# Substitutions in a minibinder designed against a MutS-like N-terminal domain

The target is a DNA mismatch repair protein MutS-like N-terminal domain-containing protein from Bacillota.

Target sequence: MSKLLIQYEELKKKNSKKIYIFKVGIFYNILNEDARLVSKEIGLKLTDLSPELIKCGFPLSALEKYTNLLSEHHIEFEVVSNPASSPQNTSYDNIIKEIQGLDLNNTTCKEAFDILYNIQQKIKNIQ

Starting binder sequence: QSDEERRAMYARRLREIAAILAEERGELSPRIADLIDELVDDFIDNVNEDDLEDEELFYSIAREILEEALRRA

Computed backbone of the complex, before any changes:
């Protein structure tokens, strides 16, 4: 399951009546059930991203146009300020994968310390 | 005029504008030109046709394409 989908699902748990708009590259994207609603109401094309993810979207420069349309249709929305697909989040994903791949039962204390130190330095460089 | 022909016209226009913007900034290079081509093709394949009919958006879209190309370079 992609990190973007996880973030979407967590946001929908907090408020299922609001649609969530994510910046991905040069598009704002709307996902899954939000995408189905928006496609039905204002006509944006649905695209299959994966077996578990559909989307619709619009260019970054069209944000005002589409948020105005959403408001005209009385659809509550939120533009997500820290989307999982950002380059910064991709860097954290690599660090998370490194941690998940550790076998601590077969790692010496020195190796574990060196690994943690390197991870700490990587995080500092992202921030 | 077919959808394919319209999208090709829009792609050509976006590439022209993005290249002009890159040249004005002194940032046009073979690598930037290649990234612009890839980003324009991807954009045209994914954009809603109604957004392509607003020519006032072309300069804004081309600028965003150039900025993304510069980020990837």
């Amino acid at each position: 399951m992609s990190k973007l989908l996880i973030q979407y699902e967590e946001l929908k748990k907090k408020n299922s009546k609001k649609i969530y708009i994510f910046k991905v590259g040069i598009f704002y994207n709307i996902l899954n059930e939000d995408a189905r609603l928006v496609s039905k109401e204002i006509g944006l094309k649905l695209t299959d991203l994966s077996p578990e993810l559909i989307k619709c979207g619009f260019p970054l420069s069209a944000l005002e146009k589409y948020t105005n349309l959403l408001s005209e249709h009385h659809i509550e929305f939120e533009v997500v300020s820290n989307p999982a697909s950002s380059p910064q989040n991709t860097s954290y994903d690599n660090i998370i994968k490194e941690i998940q791949g550790l076998d601590l039962n077969n790692t010496t204390c020195k190796e574990a310390f060196d690994i943690l130190y390197n991870i700490q330095q990587k995080i500092k460089n992202i921030q | 005029q077919s959808d394919e022909e319209r999208r090709a016209m829009y792609a050509r226009r976006l590439r022209e504008i993005a290249a002009i913007l890159a040249e004005e900034r002194g940032e046009l290079s073979p690598r930037i030109a290649d990234l612009i081509d890839e980003l324009v093709d991807d954009f045209i394949d994914n954009v809603n046709e109604d957004d392509l009919e607003d020519e006032e958006l072309f300069y804004s879209i081309a600028r965003e394409i150039l900025e993304e190309a510069l980020r990837r370079a």

None of these binders has been made or tested, and all structures and effects on binding are computed predictions.

## 1. Glu64Asp

Glu64Asp, in helix 4 of the starting binder, has a large positive predicted effect. Both side chains lie against target Leu60, and binder Glu68 gains a contact with target Gly25. Aspartate keeps the charge but is one methylene shorter, which may let the helix settle more comfortably, although such modest contact changes do not explain the size of the gain. This mutant becomes the template, the best design so far, on which further substitutions are made and against which they are judged.

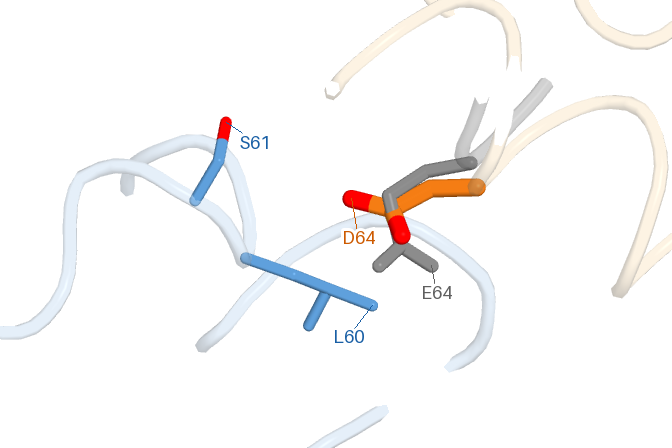
Glu64Asp beside target Leu60 and Ser61, with the old side chain in gray, the new one in orange and target residues in blue. In every panel, a dashed line is a polar contact in that particular model; the discussion ignores those that don't recur across predictions.

## 2. Asn48His

The predicted effect of Asn48His, in the binder loop after helix 2, is negative. Asparagine forms a hydrogen bond to the backbone of target Gly57, whereas histidine rests against target Leu44 instead. The bulkier ring probably cannot reproduce the amide's bonding geometry, and its new contact appears to be poor compensation. The template keeps Asn48.

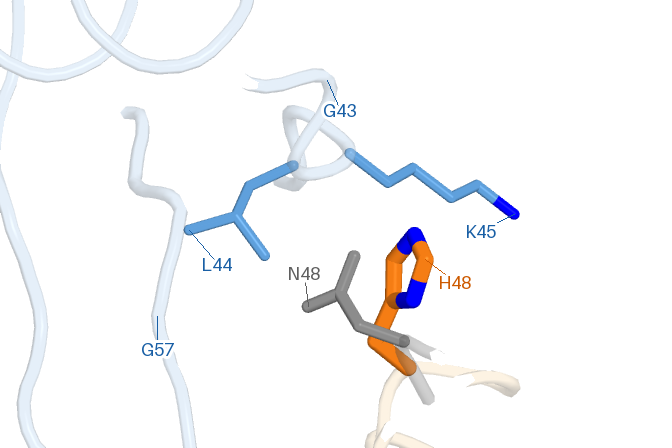
Asn48His with target Gly43, Leu44, Lys45 and Gly57.

## 3. Asp41Glu

Asp41Glu, in binder helix 2, is predicted to be essentially neutral. Neither residue makes lasting contact with the target, so lengthening the side chain at constant charge offers no evident benefit. The substitution is not carried forward.

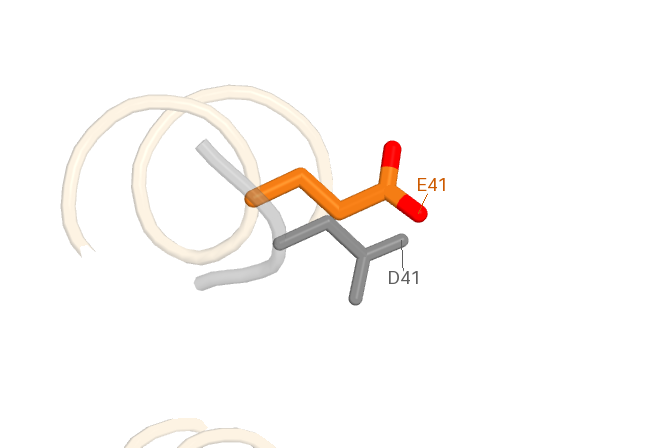
Asp41Glu, with no target residue near enough to be drawn.

## 4. Phe43Ala

For Phe43Ala, also in binder helix 2, the predicted effect is negligible. Phenylalanine covers target Ile26, Phe27 and Pro59, while alanine only grazes Phe27. Binder Asp51, Asp64 and Glu68 also lose their contacts with target Pro59, Leu60 and Gly25, respectively, and binder Asn48 gains one with target Leu44.

That so much packing can go at so little cost suggests that the aromatic ring contributes less than its contacts imply, perhaps because it fits imperfectly. The template is unchanged.

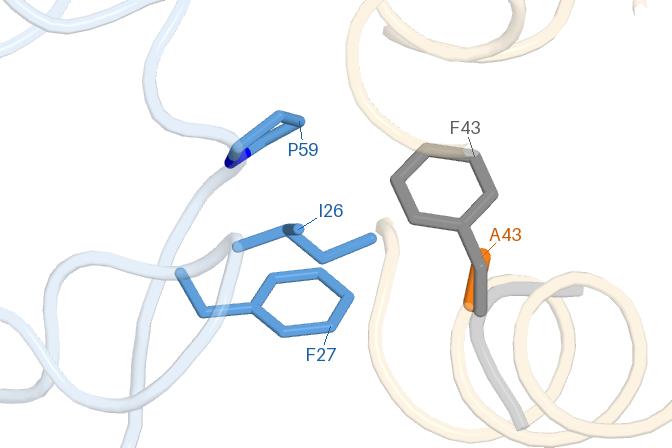
Phe43Ala with target Ile26, Phe27 and Pro59.

## 5. Phe43Ile

Placing isoleucine at the same binder position, Phe43Ile, gives a positive predicted effect. The new side chain stays against target Ile26 and Phe27 but does not reach Pro59. More of helix 2 now participates: binder Leu39 meets target Ile26, binder Asp42 meets target Phe27, and binder Asp45 forms a backbone hydrogen bond with target Lys45. Contacts are lost between binder Asp51 and target Pro59, and between binder Ile65 and target Ile26.

Isoleucine may be compact enough to let the helix sit well on this hydrophobic patch while supplying nonpolar surface that alanine lacks. The mutant becomes the template.

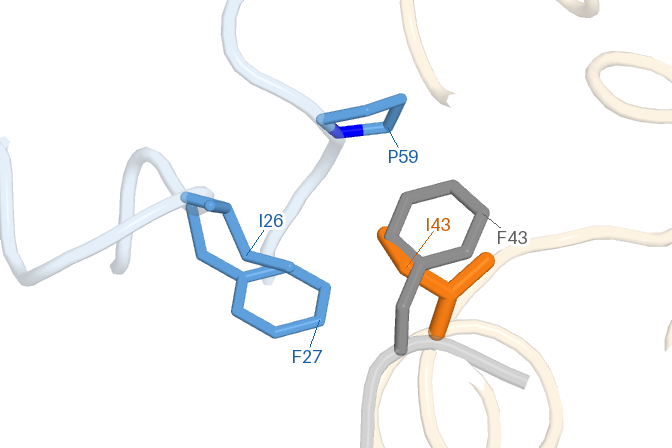
Phe43Ile with target Ile26, Phe27 and Pro59.

## 6. Val47Thr

The predicted effect is positive for Val47Thr, in the binder loop after helix 2. Valine touches target Phe27 and Pro59; threonine keeps only Pro59, while neighboring binder Asn48 gains a hydrogen bond to target Tyr66. Threonine has nearly the shape of valine, with a hydroxyl replacing a methyl. No hydrogen bond from that hydroxyl to the target is seen, so the benefit may come indirectly from a better placed loop. Thr47 joins Ile43 and Asp64 in the template.

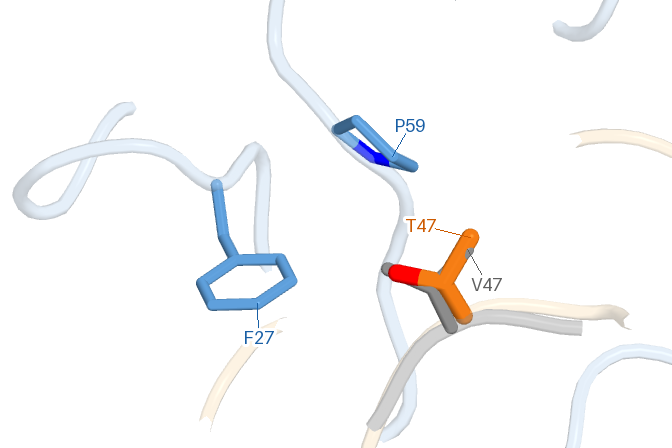
Val47Thr with target Phe27 and Pro59.

## 7. Ile43Glu

Ile43Glu, in binder helix 2, has a strongly negative predicted effect. Isoleucine sits against target Ile26 and Phe27, but the glutamate mutant cannot be placed reliably on the target, so its contacts are unknown. A likely cause is the cost of stripping water from a carboxylate to press it against nonpolar side chains. Given the result with alanine, charge appears far more damaging here than lost bulk. Ile43 is retained.

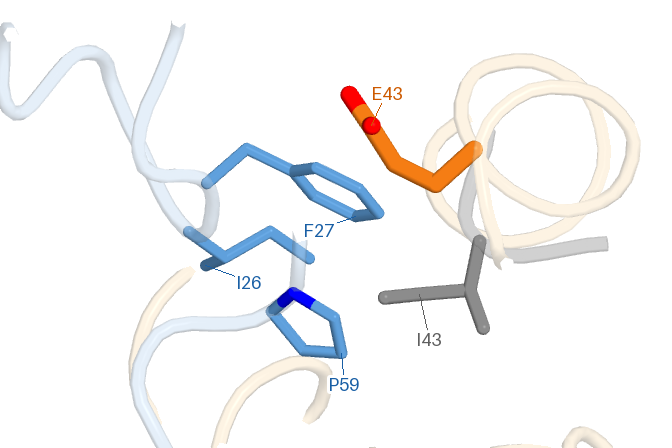
Ile43Glu with target Ile26, Phe27 and Pro59.

## 8. Ser60Gly

Little or no predicted effect follows from Ser60Gly in binder helix 4. Serine makes marginal contact with target Ser61, and glycine forms a backbone hydrogen bond to that residue. Any benefit may be offset by glycine's low preference for helices. The template keeps its serine.

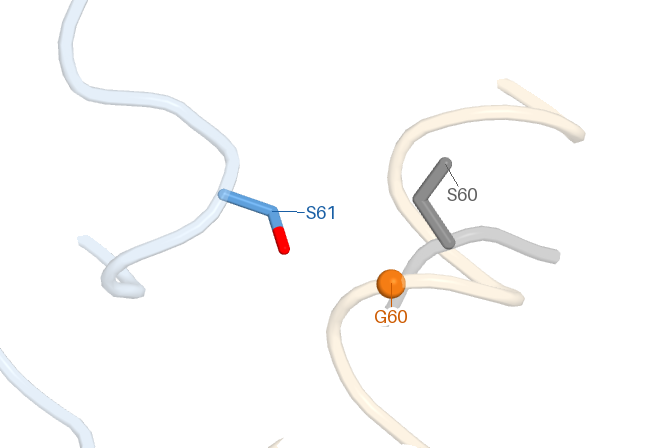
Ser60Gly with target Ser61.

## 9. Glu4Ala

Glu4Ala, in binder helix 1, is neutral in its predicted effect. Neither side chain engages the target consistently, and both suit a helix, so the charge seems dispensable here. The substitution is not kept.

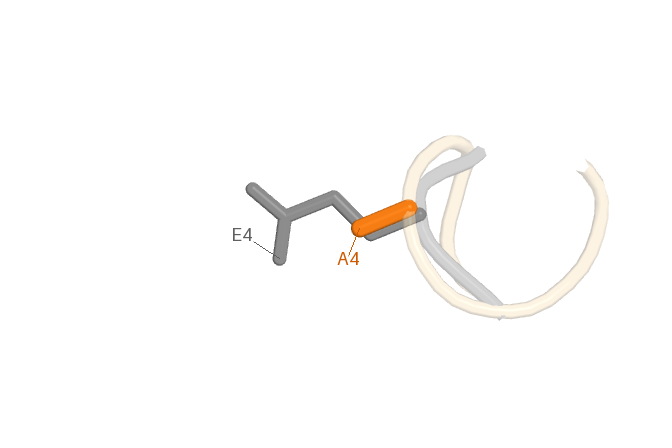
Glu4Ala, with the old binder laid onto the new pose and no target residue within drawing range.

## 10. Leu57His

Replacing binder Leu57 in helix 4, Leu57His, has a negative predicted effect. Leucine lies across target Ser61 and Ala62, whereas histidine touches only Ala62. The template's hydrogen bond between binder Asp64 and target Ser61 is also lost. The flat, more polar ring may suit this stretch of target loop less well than an aliphatic side chain. The template stands.

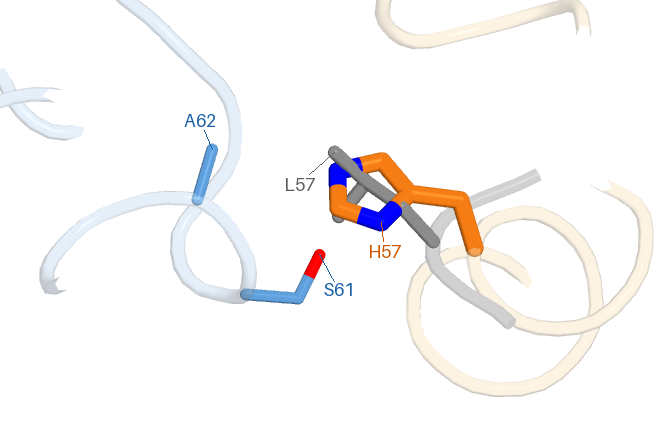
Leu57His with target Ser61 and Ala62.

## 11. Thr47Phe

With Thr47Phe in the binder loop, the predicted effect is large and negative. Threonine rests on target Pro59; phenylalanine loses that contact and scarcely reaches target Phe27. Since both valine and threonine fit against the proline, the position seems to call for a small branched side chain, with too little room for a ring. Thr47 stays.

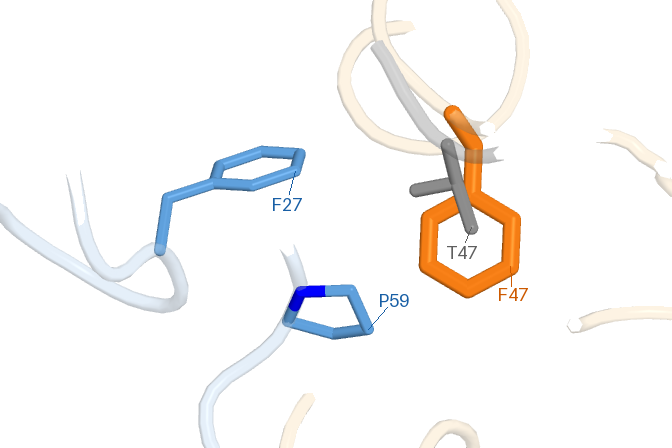
Thr47Phe with target Phe27 and Pro59.

## 12. Asp51Tyr

The predicted effect of Asp51Tyr, in binder helix 3, is strongly negative. Aspartate forms a salt bridge with target Lys65 and both lies against and hydrogen bonds to target Tyr66. Tyrosine gives up these interactions and contacts target Pro59 instead. Nearby, binder Asn48 trades its hydrogen bond with target Tyr66 for one with the backbone of target Gly43, and binder Thr47 gains contacts with target Phe27 and Phe58.

The added packing apparently cannot replace the charge pairing and hydrogen bonds around Lys65 and Tyr66. Asp51 remains in the template.

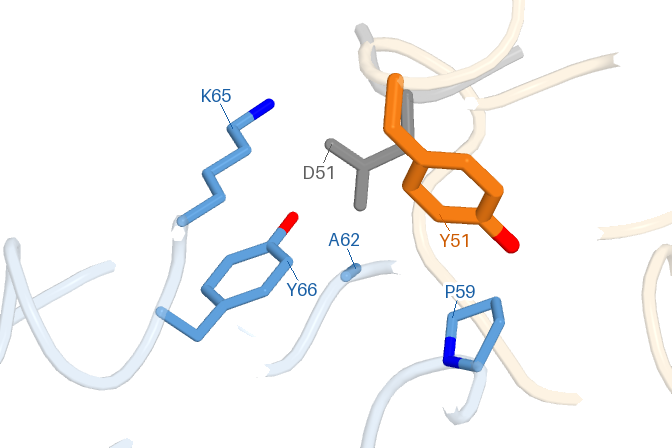
Asp51Tyr with target Pro59, Ala62, Lys65 and Tyr66.

## 13. Glu68Pro

A large negative effect is predicted for Glu68Pro in binder helix 4. Glutamate leans on target Ile26, while the proline mutant has no dependable bound arrangement. Proline lacks the backbone NH needed for helical hydrogen bonding, so it probably distorts a helix that presents several residues to the target. The mutant is discarded.

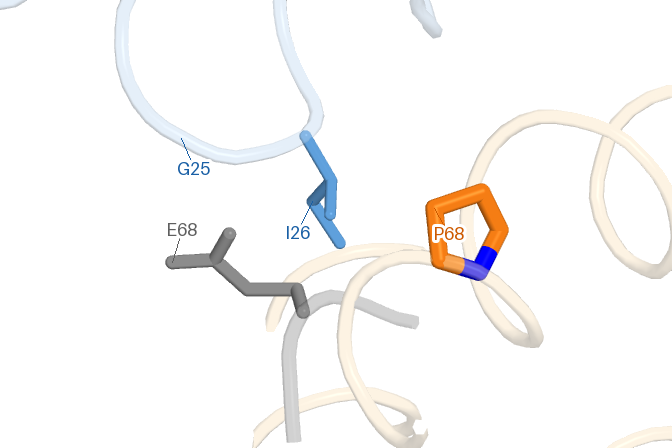
Glu68Pro laid onto the earlier design's pose, with target Gly25 and Ile26.

## 14. Asp45Tyr

Asp45Tyr, in binder helix 2, leaves predicted binding about where it was. In the current template the aspartate has no persistent target contact, and tyrosine reaches target Thr47. This added contact, probably peripheral, brings no evident reward. The template keeps Asp45.

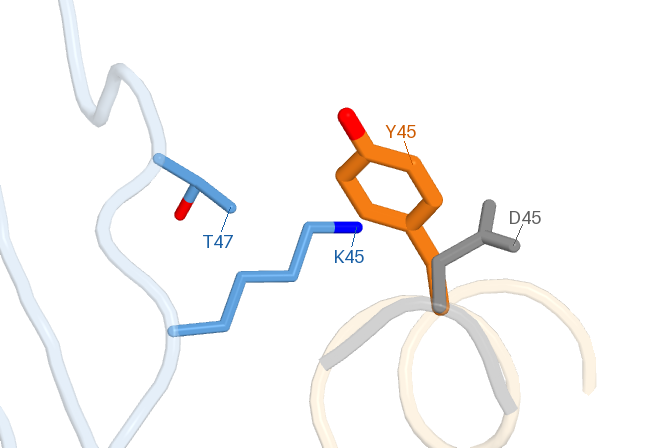
Asp45Tyr with target Lys45 and Thr47.

## 15. Leu57Glu

For Leu57Glu in binder helix 4, the predicted effect is negative. Glutamate preserves leucine's contacts with target Ser61 and Ala62 and adds a hydrogen bond to Ser61, while binder Asp64 loses its own bond to that serine. Because the packing survives, polarity is a plausible cause, as with histidine: partly burying a charge may cost more than the new bond returns. Leu57 is retained.

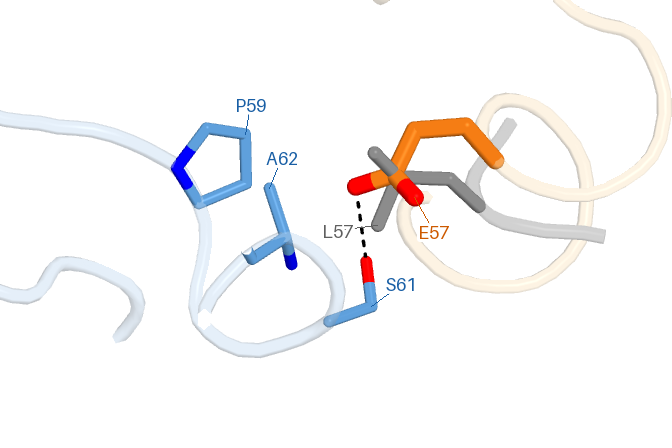
Leu57Glu with target Pro59, Ser61 and Ala62.

## 16. Asp34Glu

No appreciable effect is predicted for Asp34Glu in binder helix 2. Neither acid stays in contact with the target, which is consistent with a conservative exchange outside the interface. The template is left as it is.

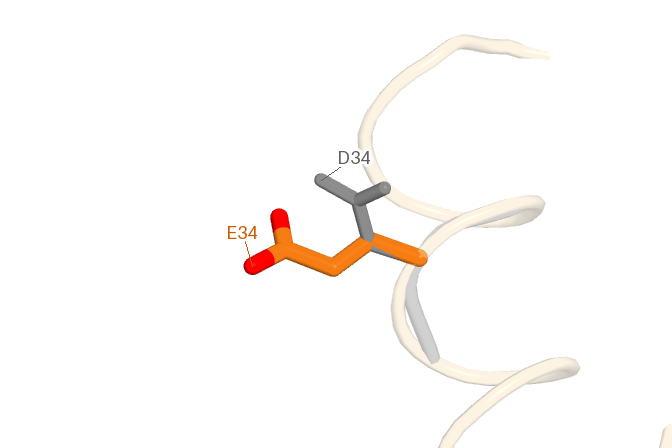
Asp34Glu, with the old binder laid onto the new pose and no target residue close enough to show.

## 17. Leu57Val

The predicted effect of Leu57Val, in binder helix 4, is roughly neutral. Leucine's packing against target Ser61 and Ala62 gives way to a backbone hydrogen bond with Ser61, and binder Asp64 again loses its bond to that residue.

Valine shares this loss with histidine and glutamate but not their penalty, so the missing bond alone cannot account for those results. Nonpolar character at binder position 57 seems to matter more than the exact contacts. The template keeps leucine.

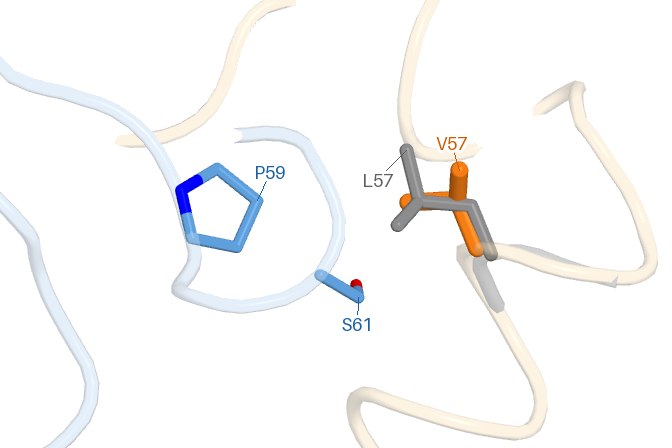
Leu57Val with target Pro59 and Ser61, the old binder laid onto the new pose.

## 18. Glu68Met

Glu68Met, in binder helix 4, has essentially no predicted effect. Methionine maintains the contact with target Ile26 and extends to target Gly25. The negative charge therefore seems unnecessary, which supports the view that proline's penalty arises from the backbone. The substitution is not adopted.

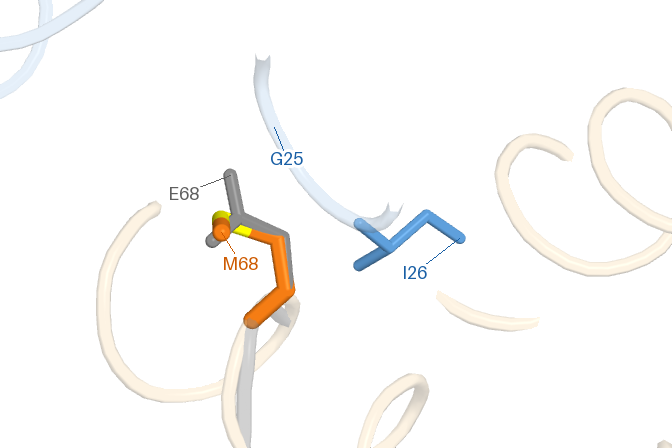
Glu68Met with target Gly25 and Ile26, the old binder laid onto the new pose.

## The final design and what the target favors

The best design overall is mutant 6, which combines Phe43Ile, Val47Thr and Glu64Asp. Its predicted binding is much better than that of the starting binder, and its interface is modelled with confidence.

Final binder sequence: QSDEERRAMYARRLREIAAILAEERGELSPRIADLIDELVDDIIDNTNEDDLEDEELFYSIARDILEEALRRA

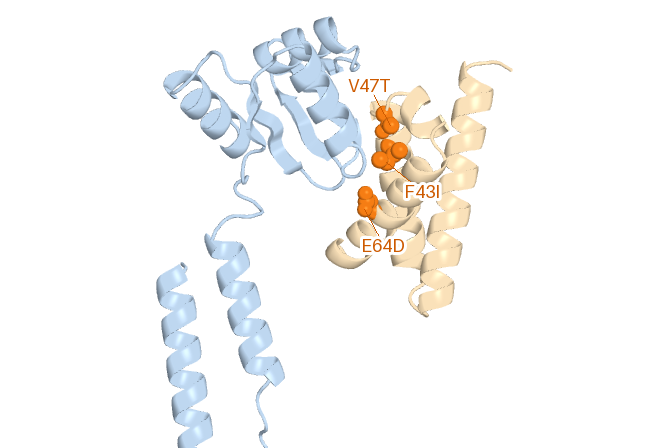
The final complex, with the target in pale blue, the binder in pale orange and the side chains that differ from the start as orange spheres.

The predictions favor compact side chains against the target's hydrophobic patch of Ile26, Phe27 and Pro59. Isoleucine does best among the residues tried at binder position 43, and threonine at position 47. Binder Leu39 and Glu68 add packing on target Ile26, binder Asp42 and Asn46 on target Phe27, and binder Ile61 on target Pro59.

Target Lys65 and Tyr66 favor polar partners: aspartate at binder position 51 engages both, and asparagine at position 48 hydrogen bonds to the tyrosine. Along target Ser61 and Ala62, the predictions favor an aliphatic residue at binder position 57, either leucine or valine, and aspartate over glutamate at position 64.

The choices to avoid, by these predictions, are a negative charge at binder position 43, bulky rings at 47, 48 or 51, histidine or glutamate at 57, and proline within helix 4 at 68. Extra contacts alone do not reliably improve predicted binding, and the substitutions tried away from the interface leave it essentially unchanged.